Designing a minibinder against a glutaredoxin family protein

A tryptophan in a surface loop marks the centre of this site on the target, a glutaredoxin family protein. A phenylalanine and an arginine flank it, and a 63-residue minibinder lays its second and third helices across all three.

Target sequence: MPNITLTLIGKPSCHLCDDARLVVNDVVAQLHSADSPAIDPGVSRLIVRELSIETDRALFDEYWEQIPVLLINGKVHNFWRIDPVRLTNSLKELL

Starting binder: SDEIKEAIKEIIRNAPDPDEAWYQIASLIFDAARAGEIDREELRRFYRVFHNDSIDELKELLQ

Predicted starting complex, target first:
């Protein structure tokens, strides 16, 4: 089964980035729970990674006005305010 | 840009609460940015609004 990679692009000292991280982690945890049979707890299909515009000039040039921006498998899902319901629904469509 | 501002005003009028309004406004701006319908200076202004949680700055932008 192919992995689903969530990439959160942000920066340190950014309260919306902190809030977005919490939303993403909560959604992933809910999808990994025993209450979600779509994901096998022993196999991680949801990979979360975080990148910073402060360490990558290309990311800064492309995304600085959009942080926090969330990509799902390389495609921008949303930015600034990450709606947990929209994110959950989008991930379920891929599972 | 005047079309985007009117759409934002409509969201504010119709949203059931402030959090839903902010989600819908962010989604609208995201769609506009993908379509090339919002320039970077305007995007910077909305960026500050969202990061400051500032209704007053939002009202200023919508004028």
């Amino acid at each position: 089964m192919p992995n689903i990679t969530l990439t959160l692009i942000g920066k340190p000292s950014c309260h919306l980035c902190d809030d977005a991280r919490l939303v993403v982690n909560d959604v992933v945890a809910q999808l990994h729970s025993a209450d979600s049979p779509a994901i096998d707890p022993g196999v991680s299909r949801l990979i979360v990674r975080e990148l910073s515009i402060e360490t990558d000039r290309a990311l800064f040039d492309e995304y600085w006005e959009q942080i926090p921006v969330l990509l799902i498998n390389g495609k921008v899902h949303n930015f600034w305010r990450i709606d947990p319901v929209r994110l959950t629904n989008s991930l379920k469509e891929l599972l | 840009s005047d079309e985007i501002k009117e759409a934002i005003k409509e969201i504010i009028r119709n949203a059931p609460d402030p959090d839903e309004a902010w989600y819908q406004i962010a989604s609208l701006i995201f769609d506009a940015a993908r379509a090339g319908e919002i320039d970077r200076e305007e995007l910077r202004r909305f960026y500050r609004v969202f990061h400051n949680d500032s209704i007053d700055e939002l009202k200023e932008l919508l004028q």

The tryptophan is the target's W80, and the binder surrounds it with I29 from helix 2 and L43, F46, Y47 and F50 from helix 3. Helix 2 also covers the target's strand from V76 to F79 and the charged R81, D83 and R86, while helix 3 reaches E65, I67 and L16.

Every structure and outcome here is a computed prediction, untested by experiment. Each design is made from, and compared with, the best one so far, called the parent.

The first design carries Y23I, in helix 2, where the tyrosine lies against the target's R81 and D83. It ranks better and becomes the parent. Isoleucine keeps only the D83 contact, so the ring seems dispensable, though the contacts do not explain the gain.

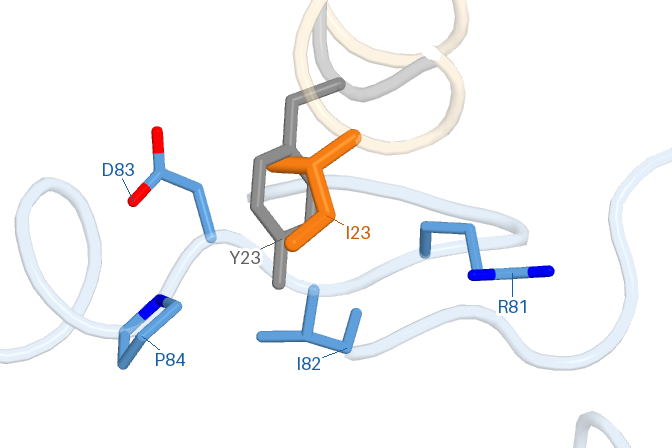
Y23I, with the old side chain in gray, the new one in orange, and target residues R81, I82, D83 and P84 in blue. Here and below, any dashes link polar atoms that lie close in one sampled model; the text counts only contacts that most of the models share.

Next come A26S/Y47F. In the parent, A26 touches the target's W80, and Y47 rests on W64, E65 and W80. The pair is predicted to strengthen binding, and both replacements are kept. S26 hydrogen-bonds to the target backbone at F79 and R81, while F47 sits against E65, I67 and W80. A small hydroxyl may satisfy exposed backbone groups, and a plain ring may suit the nonpolar I67, but either could account for the gain.

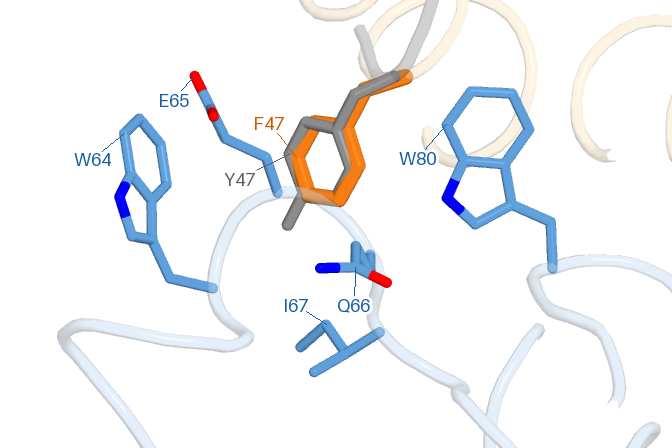
Y47F among target residues W64, E65, I67 and W80.

F30V/R44V changes a ring that spans the target strand from V76 to F79 and an arginine that forms a salt bridge with E65. This design ranks far worse. V30 reaches only N78 and F79, and V44 hardly meets E65. Valine is probably too short for one job or both, and it is also a poor helix former.

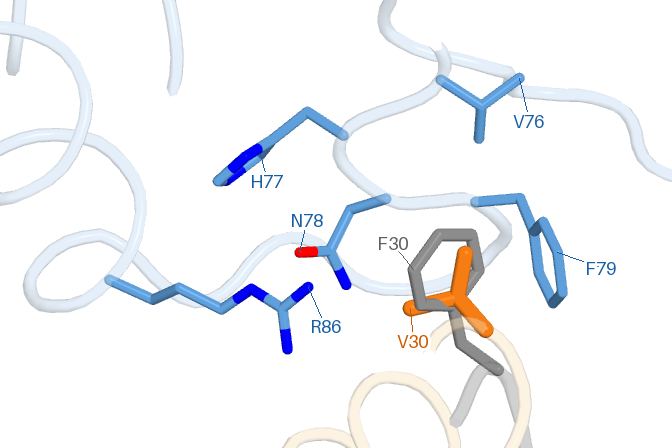
F30V beside the target strand from V76 to F79.

In L43K/F47Y, a leucine on the target's W80 becomes lysine, and the ring against E65, I67 and W80 regains its hydroxyl. The result ranks below the parent. Contacts actually spread: K43 hydrogen-bonds to Q66 and touches F79 and W80, and Y47 adds Q66. The cost of burying polar groups beside the target's aromatic rings may outweigh these additions.

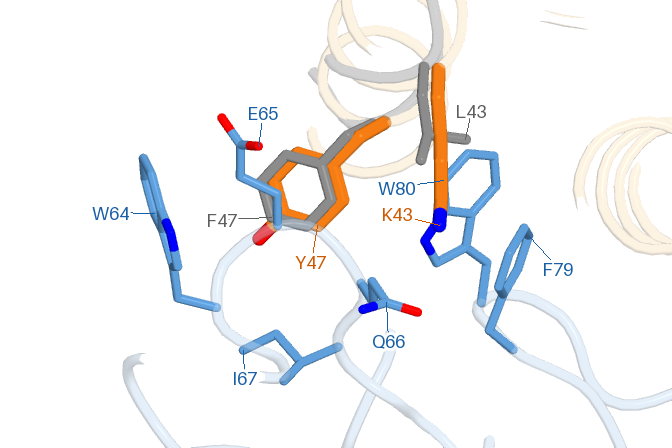
L43K/F47Y with target residues E65, Q66, I67, F79 and W80.

R40G/H51Y alters both ends of helix 3. R40 pairs with the target's E65, while H51 lies against L16 and I67 and hydrogen-bonds to the I67 backbone. Predicted binding weakens sharply. Glycine cannot make the salt bridge, and Y51 contacts the target's H15 in place of L16 and I67. Either lost anchor could be responsible, and glycine may loosen the helix too.

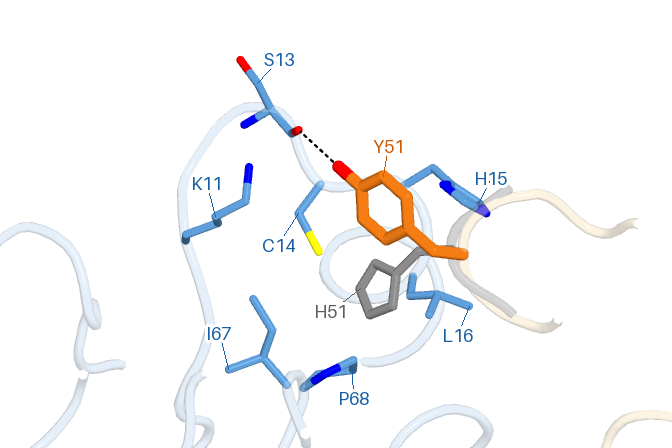
H51Y near target residues H15, L16, I67 and P68.

F46Y/V49A involves a ring that touches the target's W80 and a valine with no lasting target contact. The design ranks better and takes over as parent. Y46 stays on W80, and A49 remains out of contact. Elsewhere, the binder's D19 gains a salt bridge to R81 and its S27 a hydrogen bond to R86, so the benefit may come indirectly, from how the helices settle.

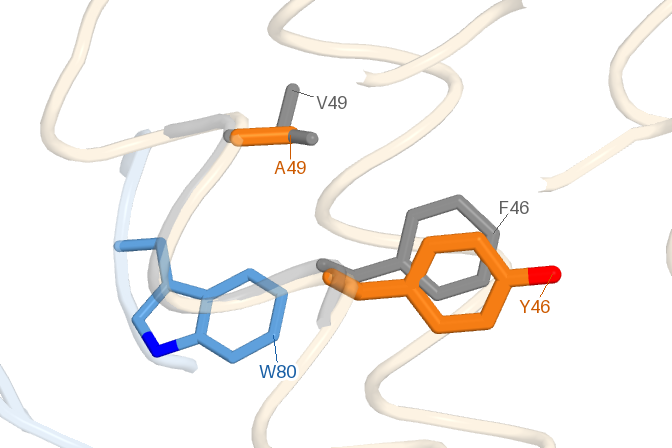
F46Y/V49A shown with the target's W80.

With S26W/D53N, the residues replaced are the serine bonded to the target backbone at F79 and R81 and a loop aspartate salt-bridged to R81. It ranks far worse, and the binder can no longer be placed reliably on the target. Tryptophan probably has no room so near the backbone, although losing the aspartate's charge may contribute.

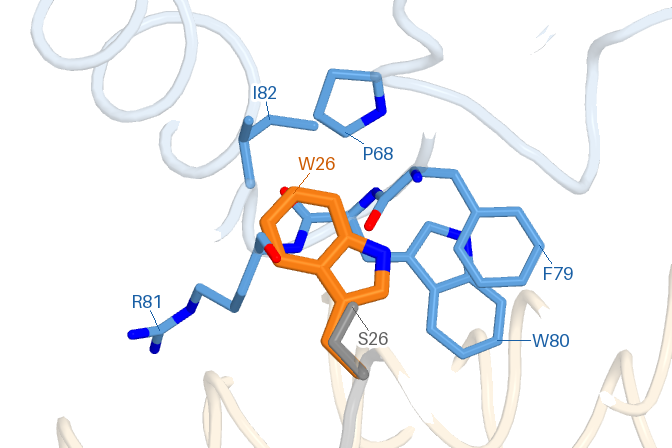
S26W laid onto the parent's pose, with target residues P68, F79, W80 and R81.

S26D/F30V takes that same serine together with the phenylalanine covering the target strand. Binding is predicted to be much weaker. D26 keeps the backbone bond to R81 but not to F79, V30 gives up V76 and H77, and the binder's D19 loses its salt bridge. Both designs containing V30 fare badly, which casts suspicion on it, but a partly buried carboxylate at 26 could also be costly.

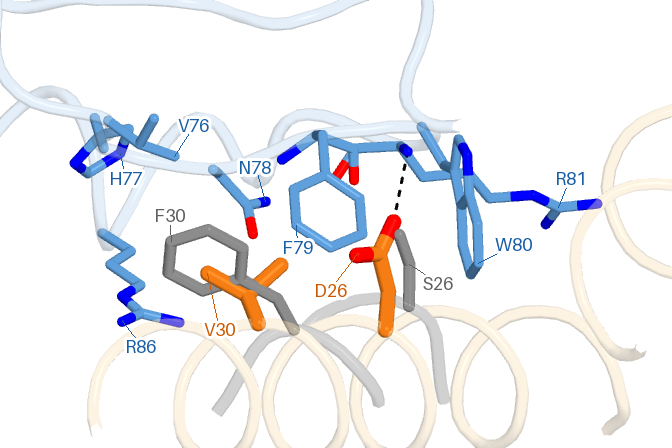
S26D/F30V along target residues V76 to R81.

In helix 2, W22 leans on the target's R81, and S27 hydrogen-bonds to N78 and R86. Replacing them, as W22Y/S27K, gives a design that ranks far below the parent. No trustworthy arrangement of the complex emerges, so there are no new contacts to read. Lysine might be repelled by R86, or the smaller ring might cover R81 less well.

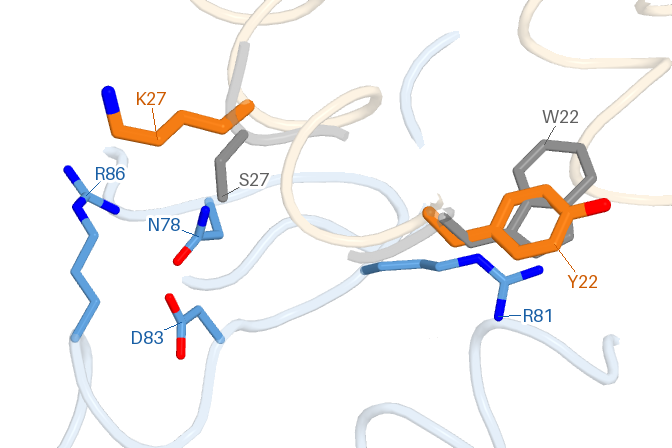
W22Y/S27K with target residues N78, R81, D83 and R86.

L43I/F47L exchanges nonpolar residues in helix 3, where L43 now touches the target's F79 and W80, and F47 touches E65, I67 and W80. These replacements are predicted to weaken binding. I43 loses F79, L47 trades I67 for W64, and the binder's S27 drops its bond to N78. Shape, and not just hydrophobicity, appears to matter around the tryptophan.

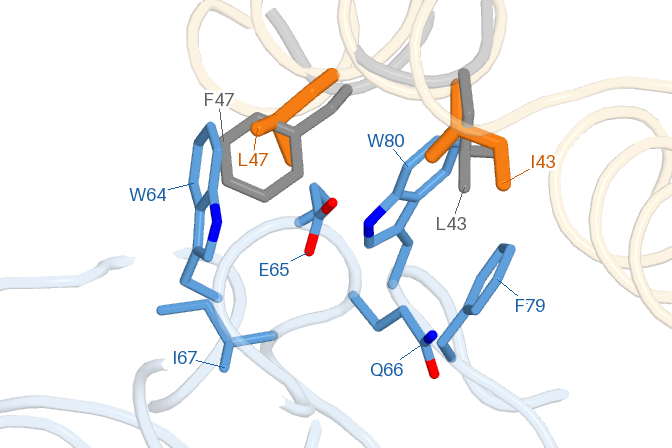
L43I/F47L against target residues W64, E65, I67, F79 and W80.

I29F/Y46M changes two other neighbours of the target's W80, of which I29 also touches F79. It ranks worse. Both new side chains still meet W80, but F29 no longer contacts F79. The larger residue may fit poorly between the target's rings, or flexible methionine may be a weaker partner than tyrosine.

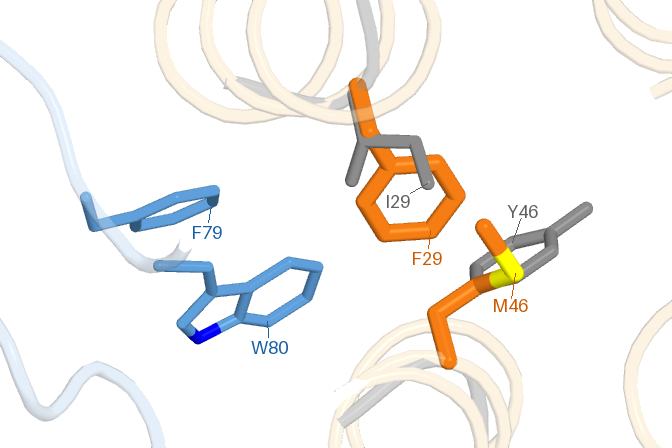
I29F/Y46M beside the target's F79 and W80.

R44N/F47K replaces an arginine that rests on the target's W64 in this parent, along with the ring on E65, I67 and W80. Predicted binding is weaker. N44 only grazes E65, and K47 keeps E65 and W80 but leaves I67, against which the binder's H51 also stops packing. A positive charge near E65 apparently does not repay the lost packing.

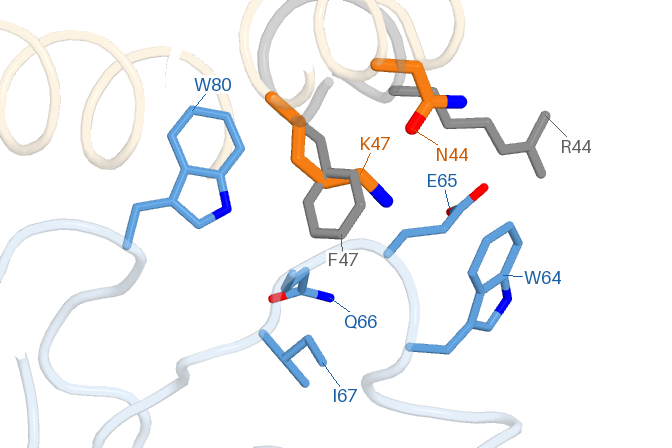
R44N/F47K with target residues W64, E65, I67 and W80.

S27N/A33F returns to helix 2, where S27 bonds to the target's N78 and R86 and A33 makes no consistent contact. This design ranks better, and both replacements pass into the new parent. N27 hydrogen-bonds to N78 and D83 while lying against R86, whereas F33 just brushes Q66 and F79. The binder's R40 also gains a bond to the D61 backbone, and its F47 reaches W64. The amide, able to donate and accept hydrogen bonds, looks well suited to this polar patch, but its share of the gain cannot be separated from that of F33.

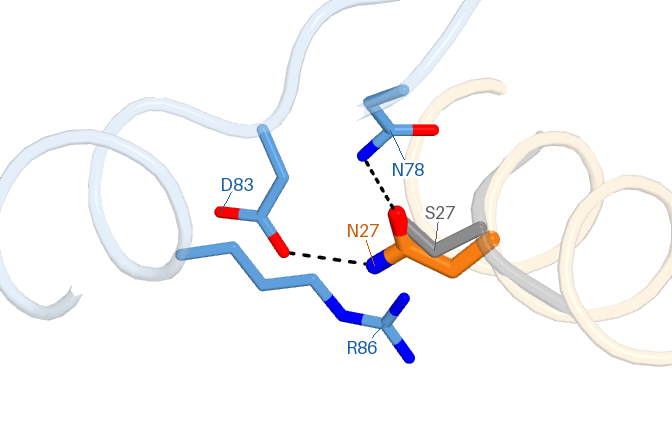
S27N among target residues N78, D83 and R86.

L43M/H51F alters the leucine now touching the target's E65, F79 and W80, and the histidine bonded to the I67 backbone. The design ranks far worse, with no dependable binding geometry. Phenylalanine cannot make the histidine's hydrogen bond, which is a plausible cause, though methionine may also disturb the packing at W80.

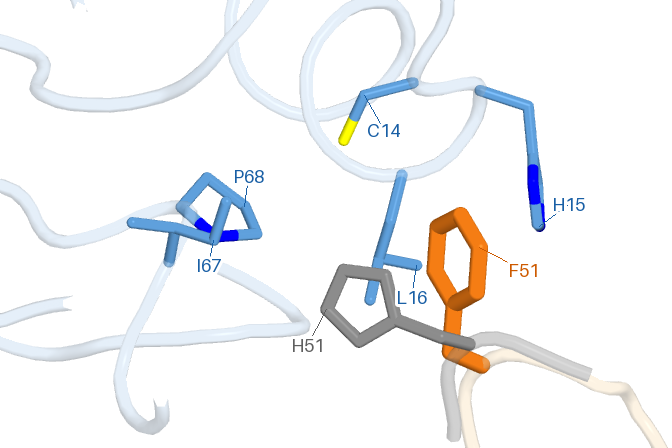
H51F superposed on the parent's pose, near target residues L16, I67 and P68.

N27A/F30I replaces the amide bonded to the target's N78 and D83 and the ring across its strand. A large loss of binding is predicted. A27 scarcely reaches N78 and R86, and I30 retains V76, N78 and F79 but misses H77. Lost hydrogen bonds and thinner cover of the strand may both count.

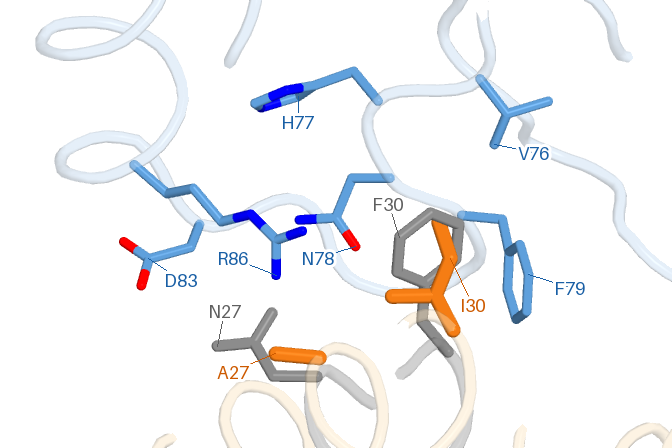
N27A/F30I with target residues V76 to F79, D83 and R86.

N27H/F30I starts from those same contacts, this time with histidine at 27. It too ranks far worse. H27 hydrogen-bonds to the target's N78 and R86, but I30 touches only N78 and F79. The binder also loses the bond from S26 to the F79 backbone and a salt bridge from D31 to R86. That a polar residue at 27 brings no rescue points toward F30I, without isolating it.

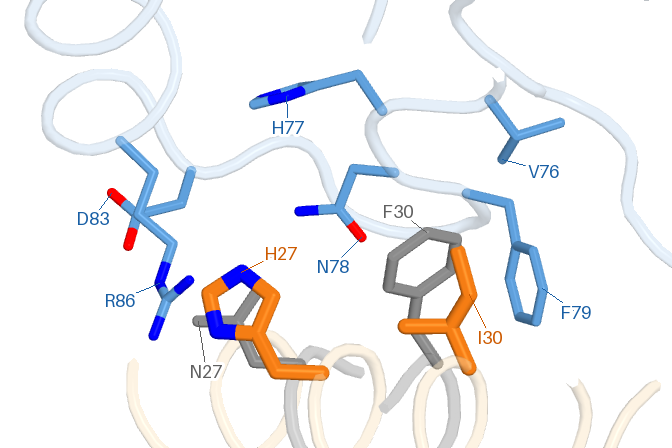
N27H/F30I with target residues V76 to F79, D83 and R86.

N27E/H51F changes hydrogen-bonding residues on both helices, one engaging the target's N78 and D83, the other its I67 backbone. It is predicted to weaken binding greatly, and the binder's position becomes uncertain. Glutamate would bring negative charge close to D83, while phenylalanine again removes the backbone bond, so either could be the cause.

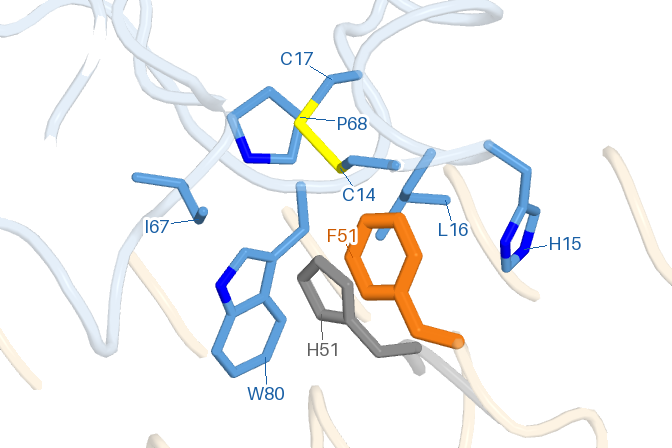
H51F placed on the parent's pose, with target residues C14, L16, I67 and W80.

The best design overall is therefore Y23I/A26S/S27N/A33F/F46Y/Y47F/V49A, which ranks far better than the start and has a confidently predicted interface.

Final binder: SDEIKEAIKEIIRNAPDPDEAWIQISNLIFDAFRAGEIDREELRRYFRAFHNDSIDELKELLQ

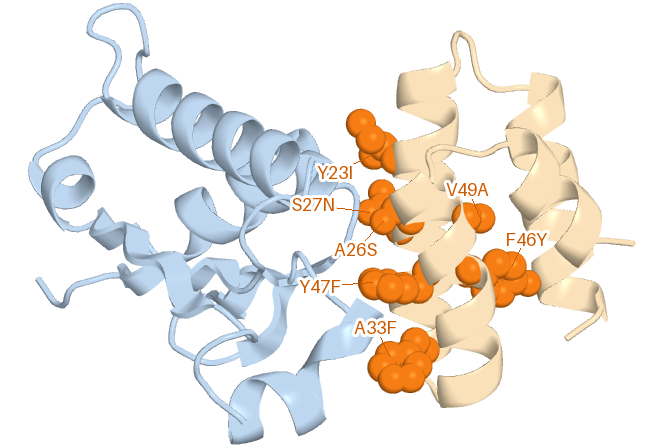
The whole final complex, with the target in pale blue, the binder in pale orange and side chains that differ from the start as orange spheres.

What the predictions favor is a close-fitting, largely nonpolar collar around the target's F79 and W80, made from the binder's I29, L43, Y46, F47 and F50, with F30 spread across the adjoining strand. Beside it they favor well-placed hydrogen bonds: a small serine at 26 for the F79 and R81 backbone, asparagine at 27 for N78 and D83, and histidine at 51 for the I67 backbone. At the rim, the binder's W22 covers R81 and its I23 meets D83. Complementary charges complete the modelled interface, with the binder's D19 and D53 facing R81, D31 facing R86, and R40 and R44 facing E65.

Because nearly all replacements come in pairs, the warnings about single positions are inferences. The most consistent are against shrinking F30 to valine or isoleucine and against exchanging H51 for phenylalanine or tyrosine. The predictions also disfavor designs that put bulk or charge at 26, put charge at 27, shorten the arginines at 40 and 44, or rebuild the collar with lysine or differently shaped nonpolar side chains.